# Designing a minibinder for a probable dihydroxyacetone kinase regulator

Target, from Eubacteriales (possibly one domain of the protein): MYHIKSDKRSQTSAKLICDAMLRCLDEKPFSEITIVDLQKESTVGRSTFYRLFDRTEDVLEYLYEQRIQEIYNGYHLLSEDKRPSFTLYILNDLYANSSVLEVLIRNNLIRPMQKVHNKYIPVYIREELGNDNFLSITEDYACSLFSSLVAGIISVWIHHDKRETPTELYHLLRTYLHTLARIS

Starting binder, 89 residues: SLKEERHLDMIDIAYFLIVVINIALNMAMAMAEKAGDDEGYKKYAEMKEYVKKLRLKVPDPKVVKELVIIKNQANAFVEKKKAEEKAAN

Here is the predicted structure of the unmutated complex.
């Protein structure tokens, strides 16, 4: 989907394109935003865009990943004694600001959302368990199942206009996880 | 309280570990059954019953440590059997 290298020039160009996408989204629906619009808003040329992204949807996927990374980093900046539940922390943060997530879900871009979740759920689990050998096939299945569960619940939540509170969502996620542990 | 919320995280991790372990034990039992390994099948079926008992004790932090040990044992067996199957083919 997106293929952004870690070098400073690629990161700077990606940031310009992302900032342009956010500005375009303030003015019109995602479905009406073109690469030409992004070129005008970012001053990044068409060839540079295609070096980093394949489609405009990939810019949304990258923006969502950056949002999750920011939340994750913010959590770890809290002193140990001030850290709440990680799951509640991220749900509360998304409750307060879900604009990119809303664009993804309302445009049926579920797969990009799931790709971001599949990347971060294993990272969180390895940190909570310490530096264990987590790379077995059985962990891959379990992480994929939980990532899909999270994506499904969040999709419904957004279609409900965030009617449910973060605590209610957390309880629902826990109920499904506990059920999987019981029946598996 | 924040302490209670962090405790809930550890409970959730324990339930996640149980899902991982059960996947590994189900695979181990299926492999033993295909191989005609009755002793292996019985061993992992008994371990699965033990894990059910541990699930009932999940709030205890010592259970998380036991679950990690069982996870590593079950995963190691599955990986060993996969490597043996590849070498035979």
């Amino acid at each position: 989907m997106y293929h952004i290298k870690s070098d400073k020039r690629s990161q700077t160009s990606a940031k310009l394109i992302c900032d342009a996408m956010l500005r375009c989204l303030d003015e019109k629906p995602f479905s009406e935003i073109t690469i030409v619009d992004l070129q005008k808003e970012s001053t990044v040329g068409r060839s540079t865009f295609y070096r980093l992204f394949d489609r405009t949807e990939d810019v949304l996927e990258y923006l969502y990943e950056q949002r999750i990374q920011e939340i994750y980093n913010g959590y770890h900046l809290l002193s140990e004694d001030k850290r709440p539940s990680f799951t509640l922390y991220i749900l509360n943060d998304l409750y307060a600001n879900s604009s990119v997530l809303e664009v993804l879900i309302r445009n049926n871009l579920i797969r990009p959302m799931q790709k971001v979740h599949n990347k971060y759920i294993p990272v969180y689990i390895r940190e909570e368990l310490g530096n264990d050998n987590f790379l077995s096939i059985t962990e891959d299945y379990a992480c994929s199942l939980f990532s899909s569960l999270v994506a499904g619940i969040i999709s419904v939540w957004i279609h409900h206009d965030k009617r449910e509170t973060p605590t209610e969502l957390y309880h629902l996620l826990r109920t499904y996880l506990h059920t999987l542990a019981r029946i598996s | 309280s924040l302490k209670e919320e962090r405790h809930l995280d550890m409970i959730d991790i324990a339930y996640f570990l149980i899902v991982v372990i059960n996947i590994a034990l189900n695979m181990a039992m299926a492999m033993a059954e295909k191989a005609g390994d009755d002793e292996g099948y019985k061993k992992y079926a008994e371990m699965k019953e033990y894990v059910k008992k541990l699930r009932l004790k999940v709030p205890d932090p010592k259970v998380v440590k036991e679950l990690v040990i069982i996870k590593n044992q079950a995963n190691a067996f599955v990986e060993k059997k996969k490597a043996e199957e590849k070498a035979a083919n």

The site is largely helical. The binder's first helix runs from the target loop at K82–S85 along a mostly nonpolar surface that includes target I125, L129, A142, L177 and A181. Its second helix reaches the target's C-terminus, and its third meets target S136–E139.

All structures and binding effects here come from computer prediction, not laboratory measurement. Mutations are always in the binder, and each variant is compared with the parent sequence, the best design so far.

## Variant 1

Q: Comment on whether Y15M+M27Q+K48Y favours or disfavours binding.

A: It strongly disfavours predicted binding, leaving no reliable pose. In the parent, Y15 rests on target L177, H178 and A181, K48 hydrogen-bonds to the backbone of target S184, and M27 only grazes the target. Losing the broad ring or the lysine's bond could explain the drop.

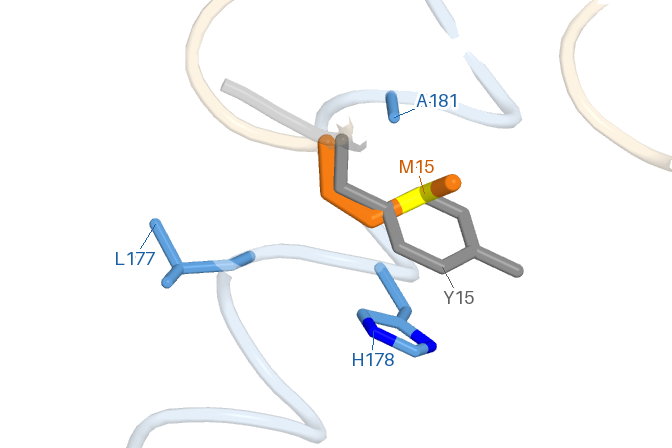
Y15M beside target L177, H178 and A181, with the old side chain gray, the new one orange and target residues blue. Throughout, dashed lines are the polar contacts of just the one model drawn; only those that persist from model to model count as bonds in the text.

## Variant 2

Q: Does binding get worse or better with D9S+V20N+N75H?

A: Much worse, by prediction, and the binder cannot be placed confidently. D9 hydrogen-bonds to target S85 and the F86 backbone, and N75 to target S136, T138 and E139. V20 lies against target T138 and E139. Serine may be too short to replace aspartate, and asparagine lacks valine's branched shape.

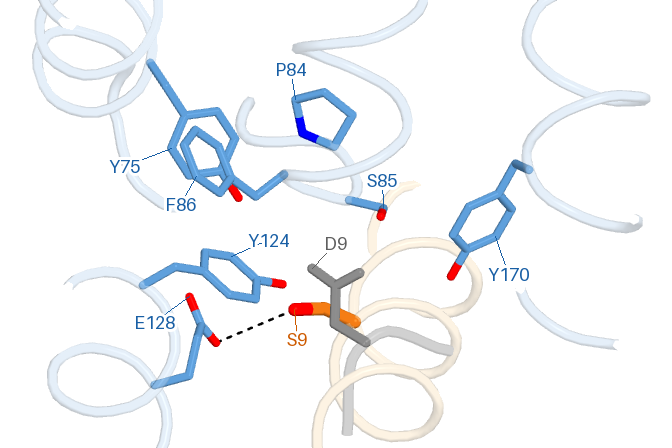
D9S with target S85, F86, Y124 and Y170.

## Variant 3

Q: Does L8P+I13L+I18M do anything to binding?

A: Yes, it is predicted to weaken it greatly, with no dependable pose. I13 contacts target E128 and L129, and I18 contacts target A181; both replacements stay hydrophobic but change shape. L8 hardly meets the target, but proline lacks a backbone NH and may disrupt the main binding helix.

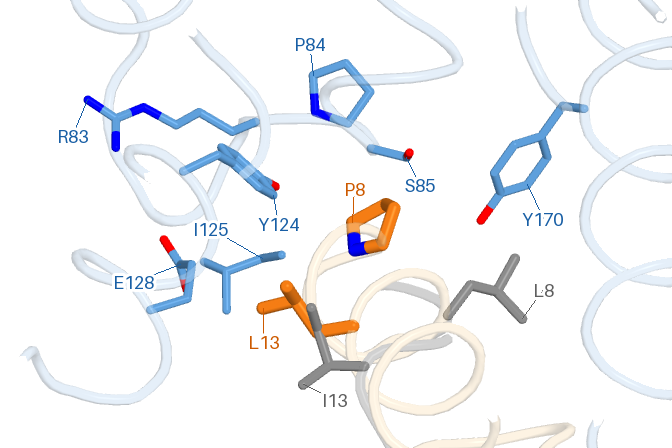
I13L and L8P with target S85, Y124, I125, E128 and Y170.

## Variant 4

Q: Does D9I+I13W+I18W compromise binding relative to the parent sequence?

A: Yes, severely in the model, which settles on no clear pose. Isoleucine cannot make D9's side-chain hydrogen bonds at target S85 and F86. The bulky tryptophans may also crowd target E128, L129 and A181.

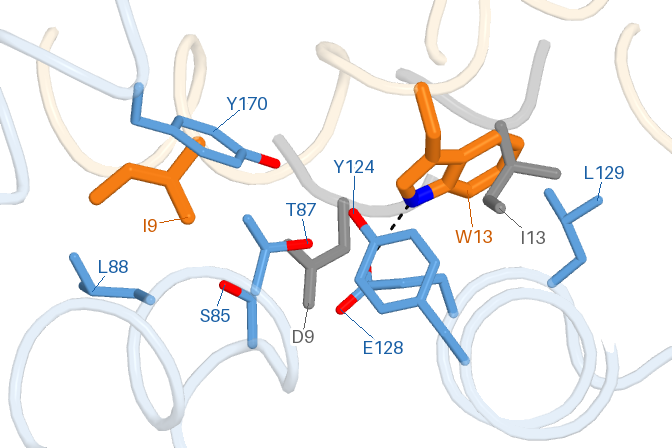
I13W and D9I with target S85, Y124, E128 and L129.

## Variant 5

Q: Comment on whether E5D+N22M+E79A favours or disfavours binding.

A: It is expected to disfavour binding heavily, and no trustworthy pose emerges. E5 hydrogen-bonds to the backbone of target S85, which the shorter aspartate may not reach. Methionine gives up the amide of N22, which bonds to target S184 and the A181 backbone. E79 only brushes target I137.

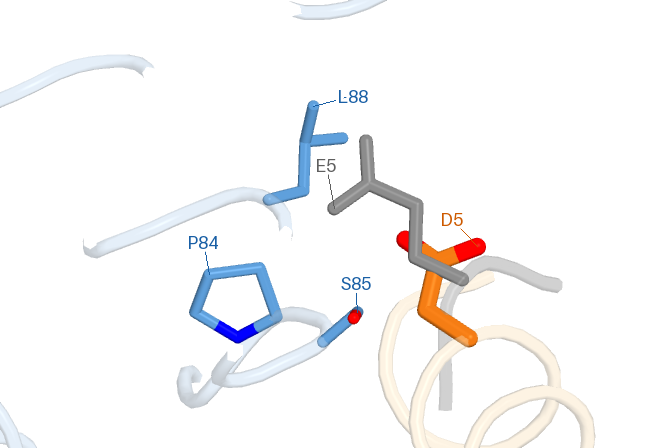
E5D with target P84, S85 and L88.

## Variant 6

Q: Is binding worse or better with V20T+N75S+K82L?

A: Better, according to the prediction. Threonine, shaped like valine, stays against target T138 and E139. S75 keeps only the hydrogen bond to target T138. L82 packs against target I137, which lysine merely grazed, and binder E79 gains contacts with target S136 and I137. The added hydrophobic contact plausibly helps, though its effect is not isolated. This variant becomes the parent sequence.

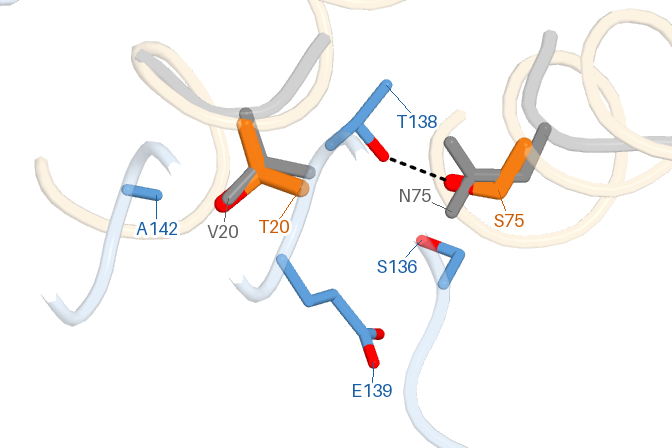
V20T and N75S with target S136, T138, E139 and A142.

## Variant 7

Q: Does V19I+T20V+S75N change binding at all?

A: Not really, it is predicted to be neutral. I19 and V20 both reach target A142, and N75 regains its bond to target S136, but binder N22 loses its bond to the backbone of target A181. Gains and losses may cancel, and the parent stays.

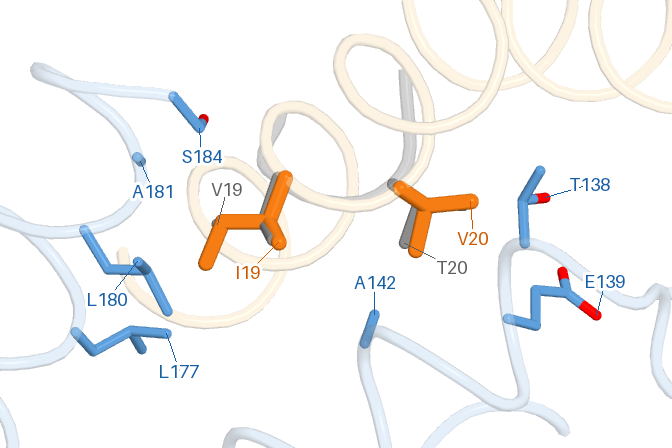
V19I and T20V with target T138, E139, A142, L180 and A181.

## Variant 8

Q: Does E5R+R6K+E79G compromise binding?

A: Yes, predicted binding falls. R5 bonds to the backbone of target D81 and R83 instead of S85, and K6 loses arginine's faint contact with that loop. G79 gives up target S136 and I137, and glycine may also loosen the third helix.

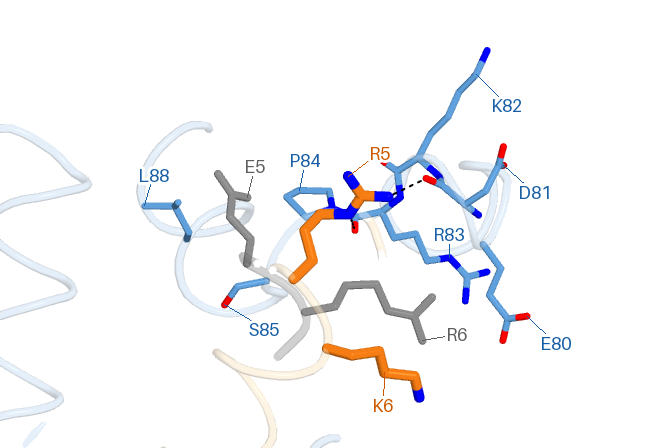
E5R and R6K with the target's E80–S85 loop and L88.

## Variant 9

Q: Comment on whether R6M+F16R+E79R favours or disfavours binding.

A: The model strongly disfavours it and finds no convincing pose. F16 sits among target I125, A142 and C143, and burying a charge in such nonpolar surroundings is the likeliest problem. E79's contacts with target S136 and I137 are also at risk, whereas R6 has little contact to lose.

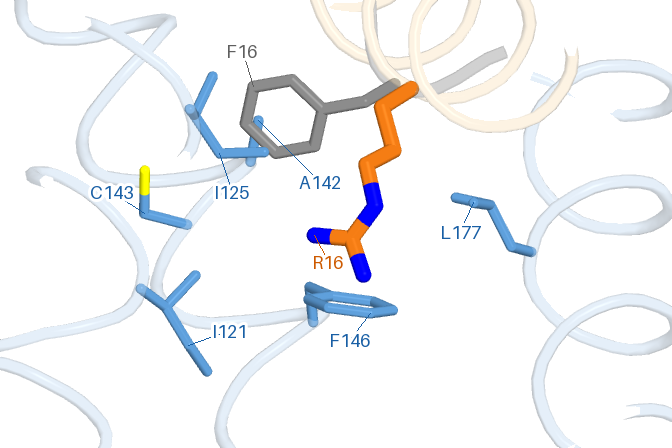
F16R laid onto the parent's pose, with target I125, A142, C143 and F146.

## Variant 10

Q: Does I13R+I23T+R55Q make binding worse or better?

A: Worse, most likely, in the model. R13 gains a salt bridge to target E128 and a hydrogen bond to Y124, but leaves target I125 and L129. The smaller T23 loses target Y141 and A142, and Q55 only skims target R182. The new polar bonds apparently cannot repay the lost packing.

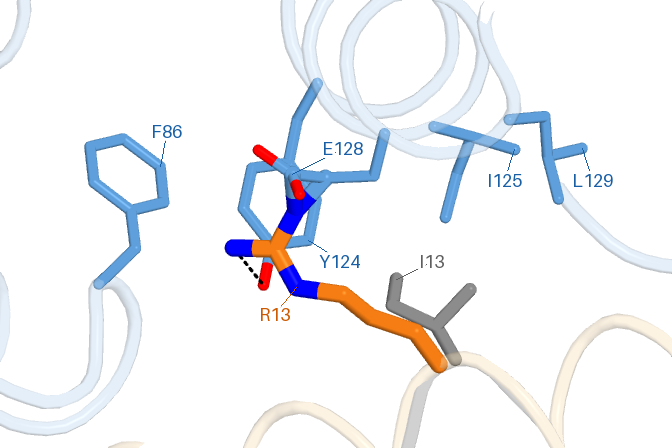
I13R with target Y124, I125, E128 and L129.

## Variant 11

Q: Does L2F+R6E+L8K do anything to binding?

A: Not really, the prediction is about level. F2 loses leucine's contacts with target K82 and P84, E6 makes no lasting contact, and the backbone of K8 bonds to target R174. These peripheral positions seem tolerant, even of charge reversal at 6. The parent is kept.

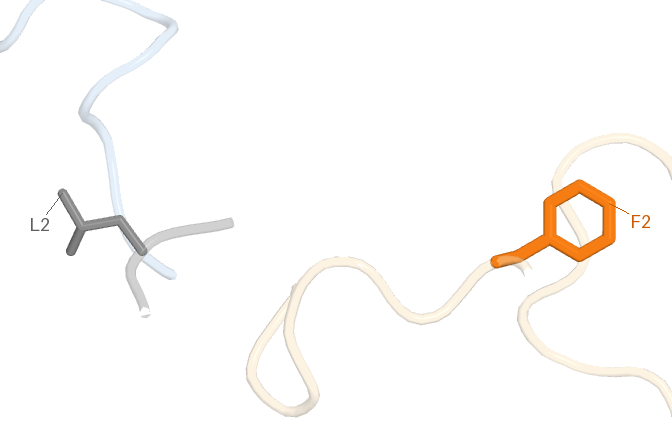
L2F, with the old binder laid onto the new pose and no target residue near enough to draw.

## Variant 12

Q: Does Y15R+F16I+A24K compromise binding relative to the parent?

A: Yes, it is computed to bind less well. R15 keeps tyrosine's partners and bonds to target H178, but brings positive charge near target R174. I16 touches target A142, F146 and L177 while losing I125 and C143, and K24 leaves target T138. Repulsion and poorer packing may both contribute.

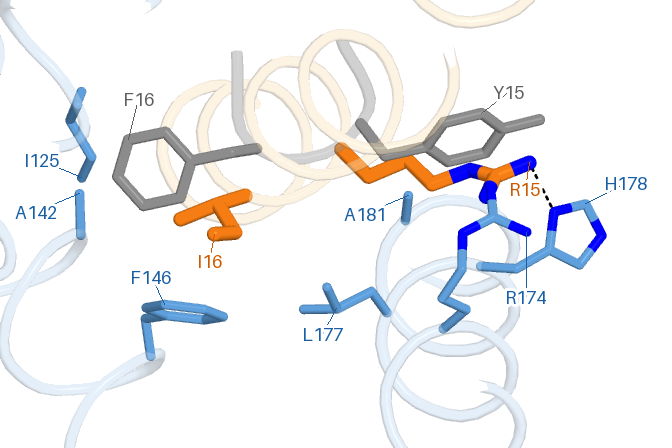
F16I and Y15R with target I125, A142, F146, R174, L177 and H178.

## Variant 13

Q: Comment on whether L8I+F16L+M27Q favours or disfavours binding.

A: It disfavours predicted binding. Like isoleucine, L16 loses target I125 and C143, suggesting that smaller aliphatic side chains cannot span the space the ring fills. Q27 also drops methionine's contact with target I137, while I8 gains contact with target Y170.

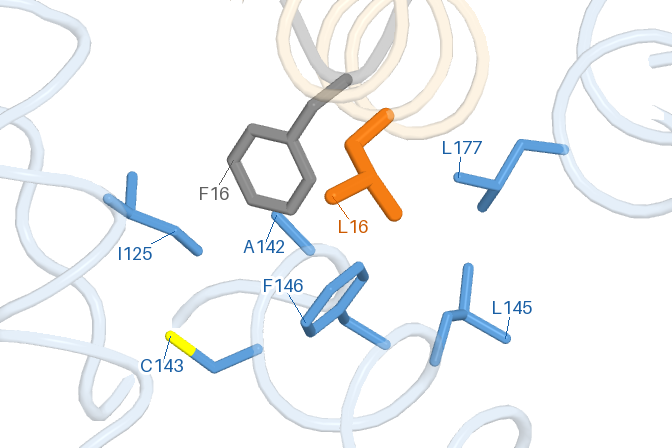
F16L with target I125, A142, C143, F146 and L177.

## Variant 14

Q: Is binding worse or better with D12E+Y15D+V19Q?

A: Far worse in the prediction, which yields no credible pose. D12 forms a salt bridge with target R174 and hydrogen bonds to Y170 and H178, a geometry that longer glutamate may upset. The other mutations put polar groups where Y15 and V19 cover target L177, L180 and A181.

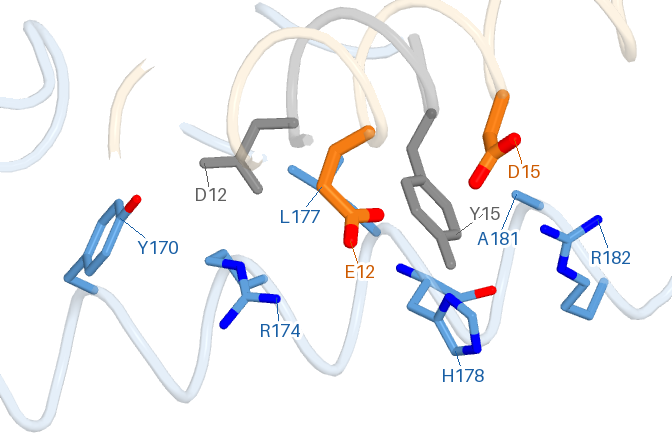
D12E and Y15D with target Y170, R174, L177, H178 and A181.

## Variant 15

Q: Does T20V+P59E+S75N affect binding at all?

A: Yes, it is predicted to strengthen it greatly. V20 keeps target T138 and E139, and N75 bonds to target S136 as well as T138. Loop position 59 has no steady target contact with either side chain, so contacts do not explain the size of the gain.

The same two reversions were neutral alongside V19I. Either P59E helps indirectly, perhaps through the binder's fold, or V19I masked a benefit. This variant becomes the parent sequence.

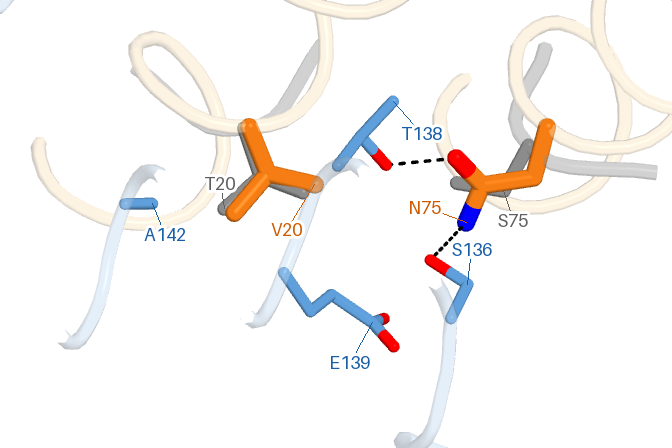
T20V and S75N with target S136, T138, E139 and A142.

## Variant 16

Q: Does R6D+V20M+V68M compromise binding?

A: Yes, predicted binding drops sharply. D6 loses the bond to the backbone of target E80, although an acid was tolerated here earlier. M20 leaves target T138 for F134 and A142, and M68 reaches beyond target L129 to D132. The longer side chains may fit poorly despite touching more residues.

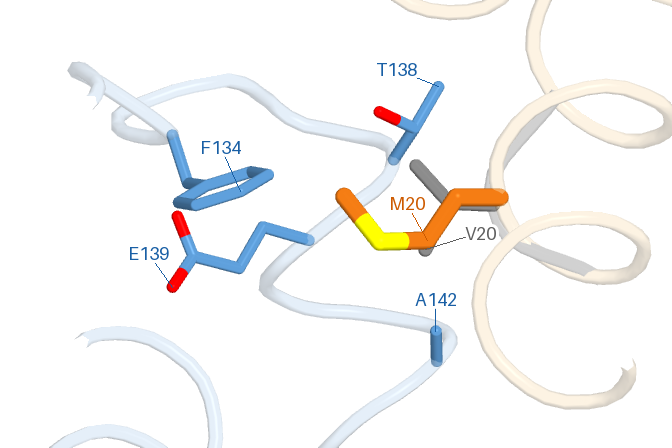
V20M with target F134, T138, E139 and A142.

## Variant 17

Q: Comment on whether E5F+I23M+R55W favours or disfavours binding.

A: It is expected to disfavour binding strongly. F5 gains target L88 but cannot make glutamate's bond to the S85 backbone. M23 keeps isoleucine's partners, W55 adds target H178, and binder D12 loses its bond to that histidine. Lost hydrogen bonds may matter, but the contacts only partly explain so large a fall.

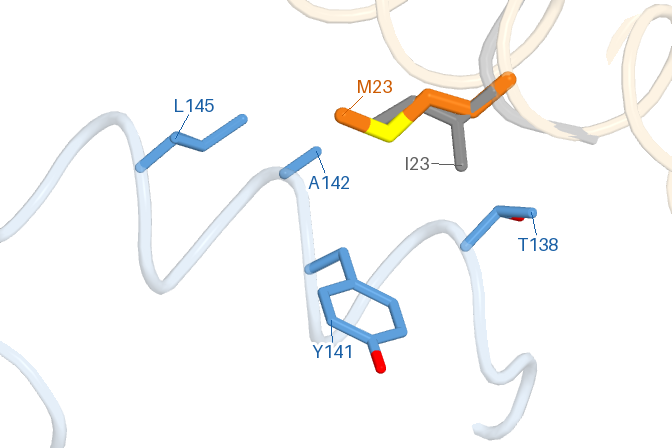
I23M with target T138, Y141, A142 and L145.

## What this target wants from a binder

The best design is variant 15: SLKEERHLDMIDIAYFLIVVINIALNMAMAMAEKAGDDEGYKKYAEMKEYVKKLRLKVEDPKVVKELVIIKNQANAFVEKKLAEEKAAN

It differs from the start only by P59E+K82L, and is predicted to bind far better, with a confidently modelled interface.

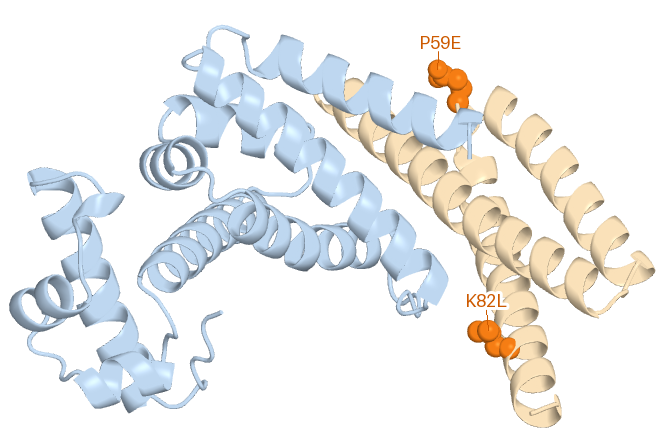
The final complex, with the target pale blue, the binder pale orange and side chains that differ from the start as orange spheres.

Because mutations came in groups, preferences at single positions are inferences. The predictions favour a hydrophobic face on the first helix: F16 against target I125, F134, A142 and C143, Y15 over target L177, H178 and A181, I13 beside target L129, and I23 against target Y141 and A142. They favour compact, branched side chains at binder positions 19 and 20.

Around that core, they favour keeping the polar anchors: E5 and D9 at target S85 and F86, D12 at target R174, N22 and K48 at target S184, and N75 at target S136 and T138, though serine also serves at 75. Binder K71 pairs with target E139 but was never varied. E59 and L82 are favoured together, while positions 2, 6 and 8 appear more forgiving.

The predictions argue against charges at binder positions 13, 15 and 16, smaller replacements for F16, added bulk at 13, 18 and 20, and proline within the binding helix.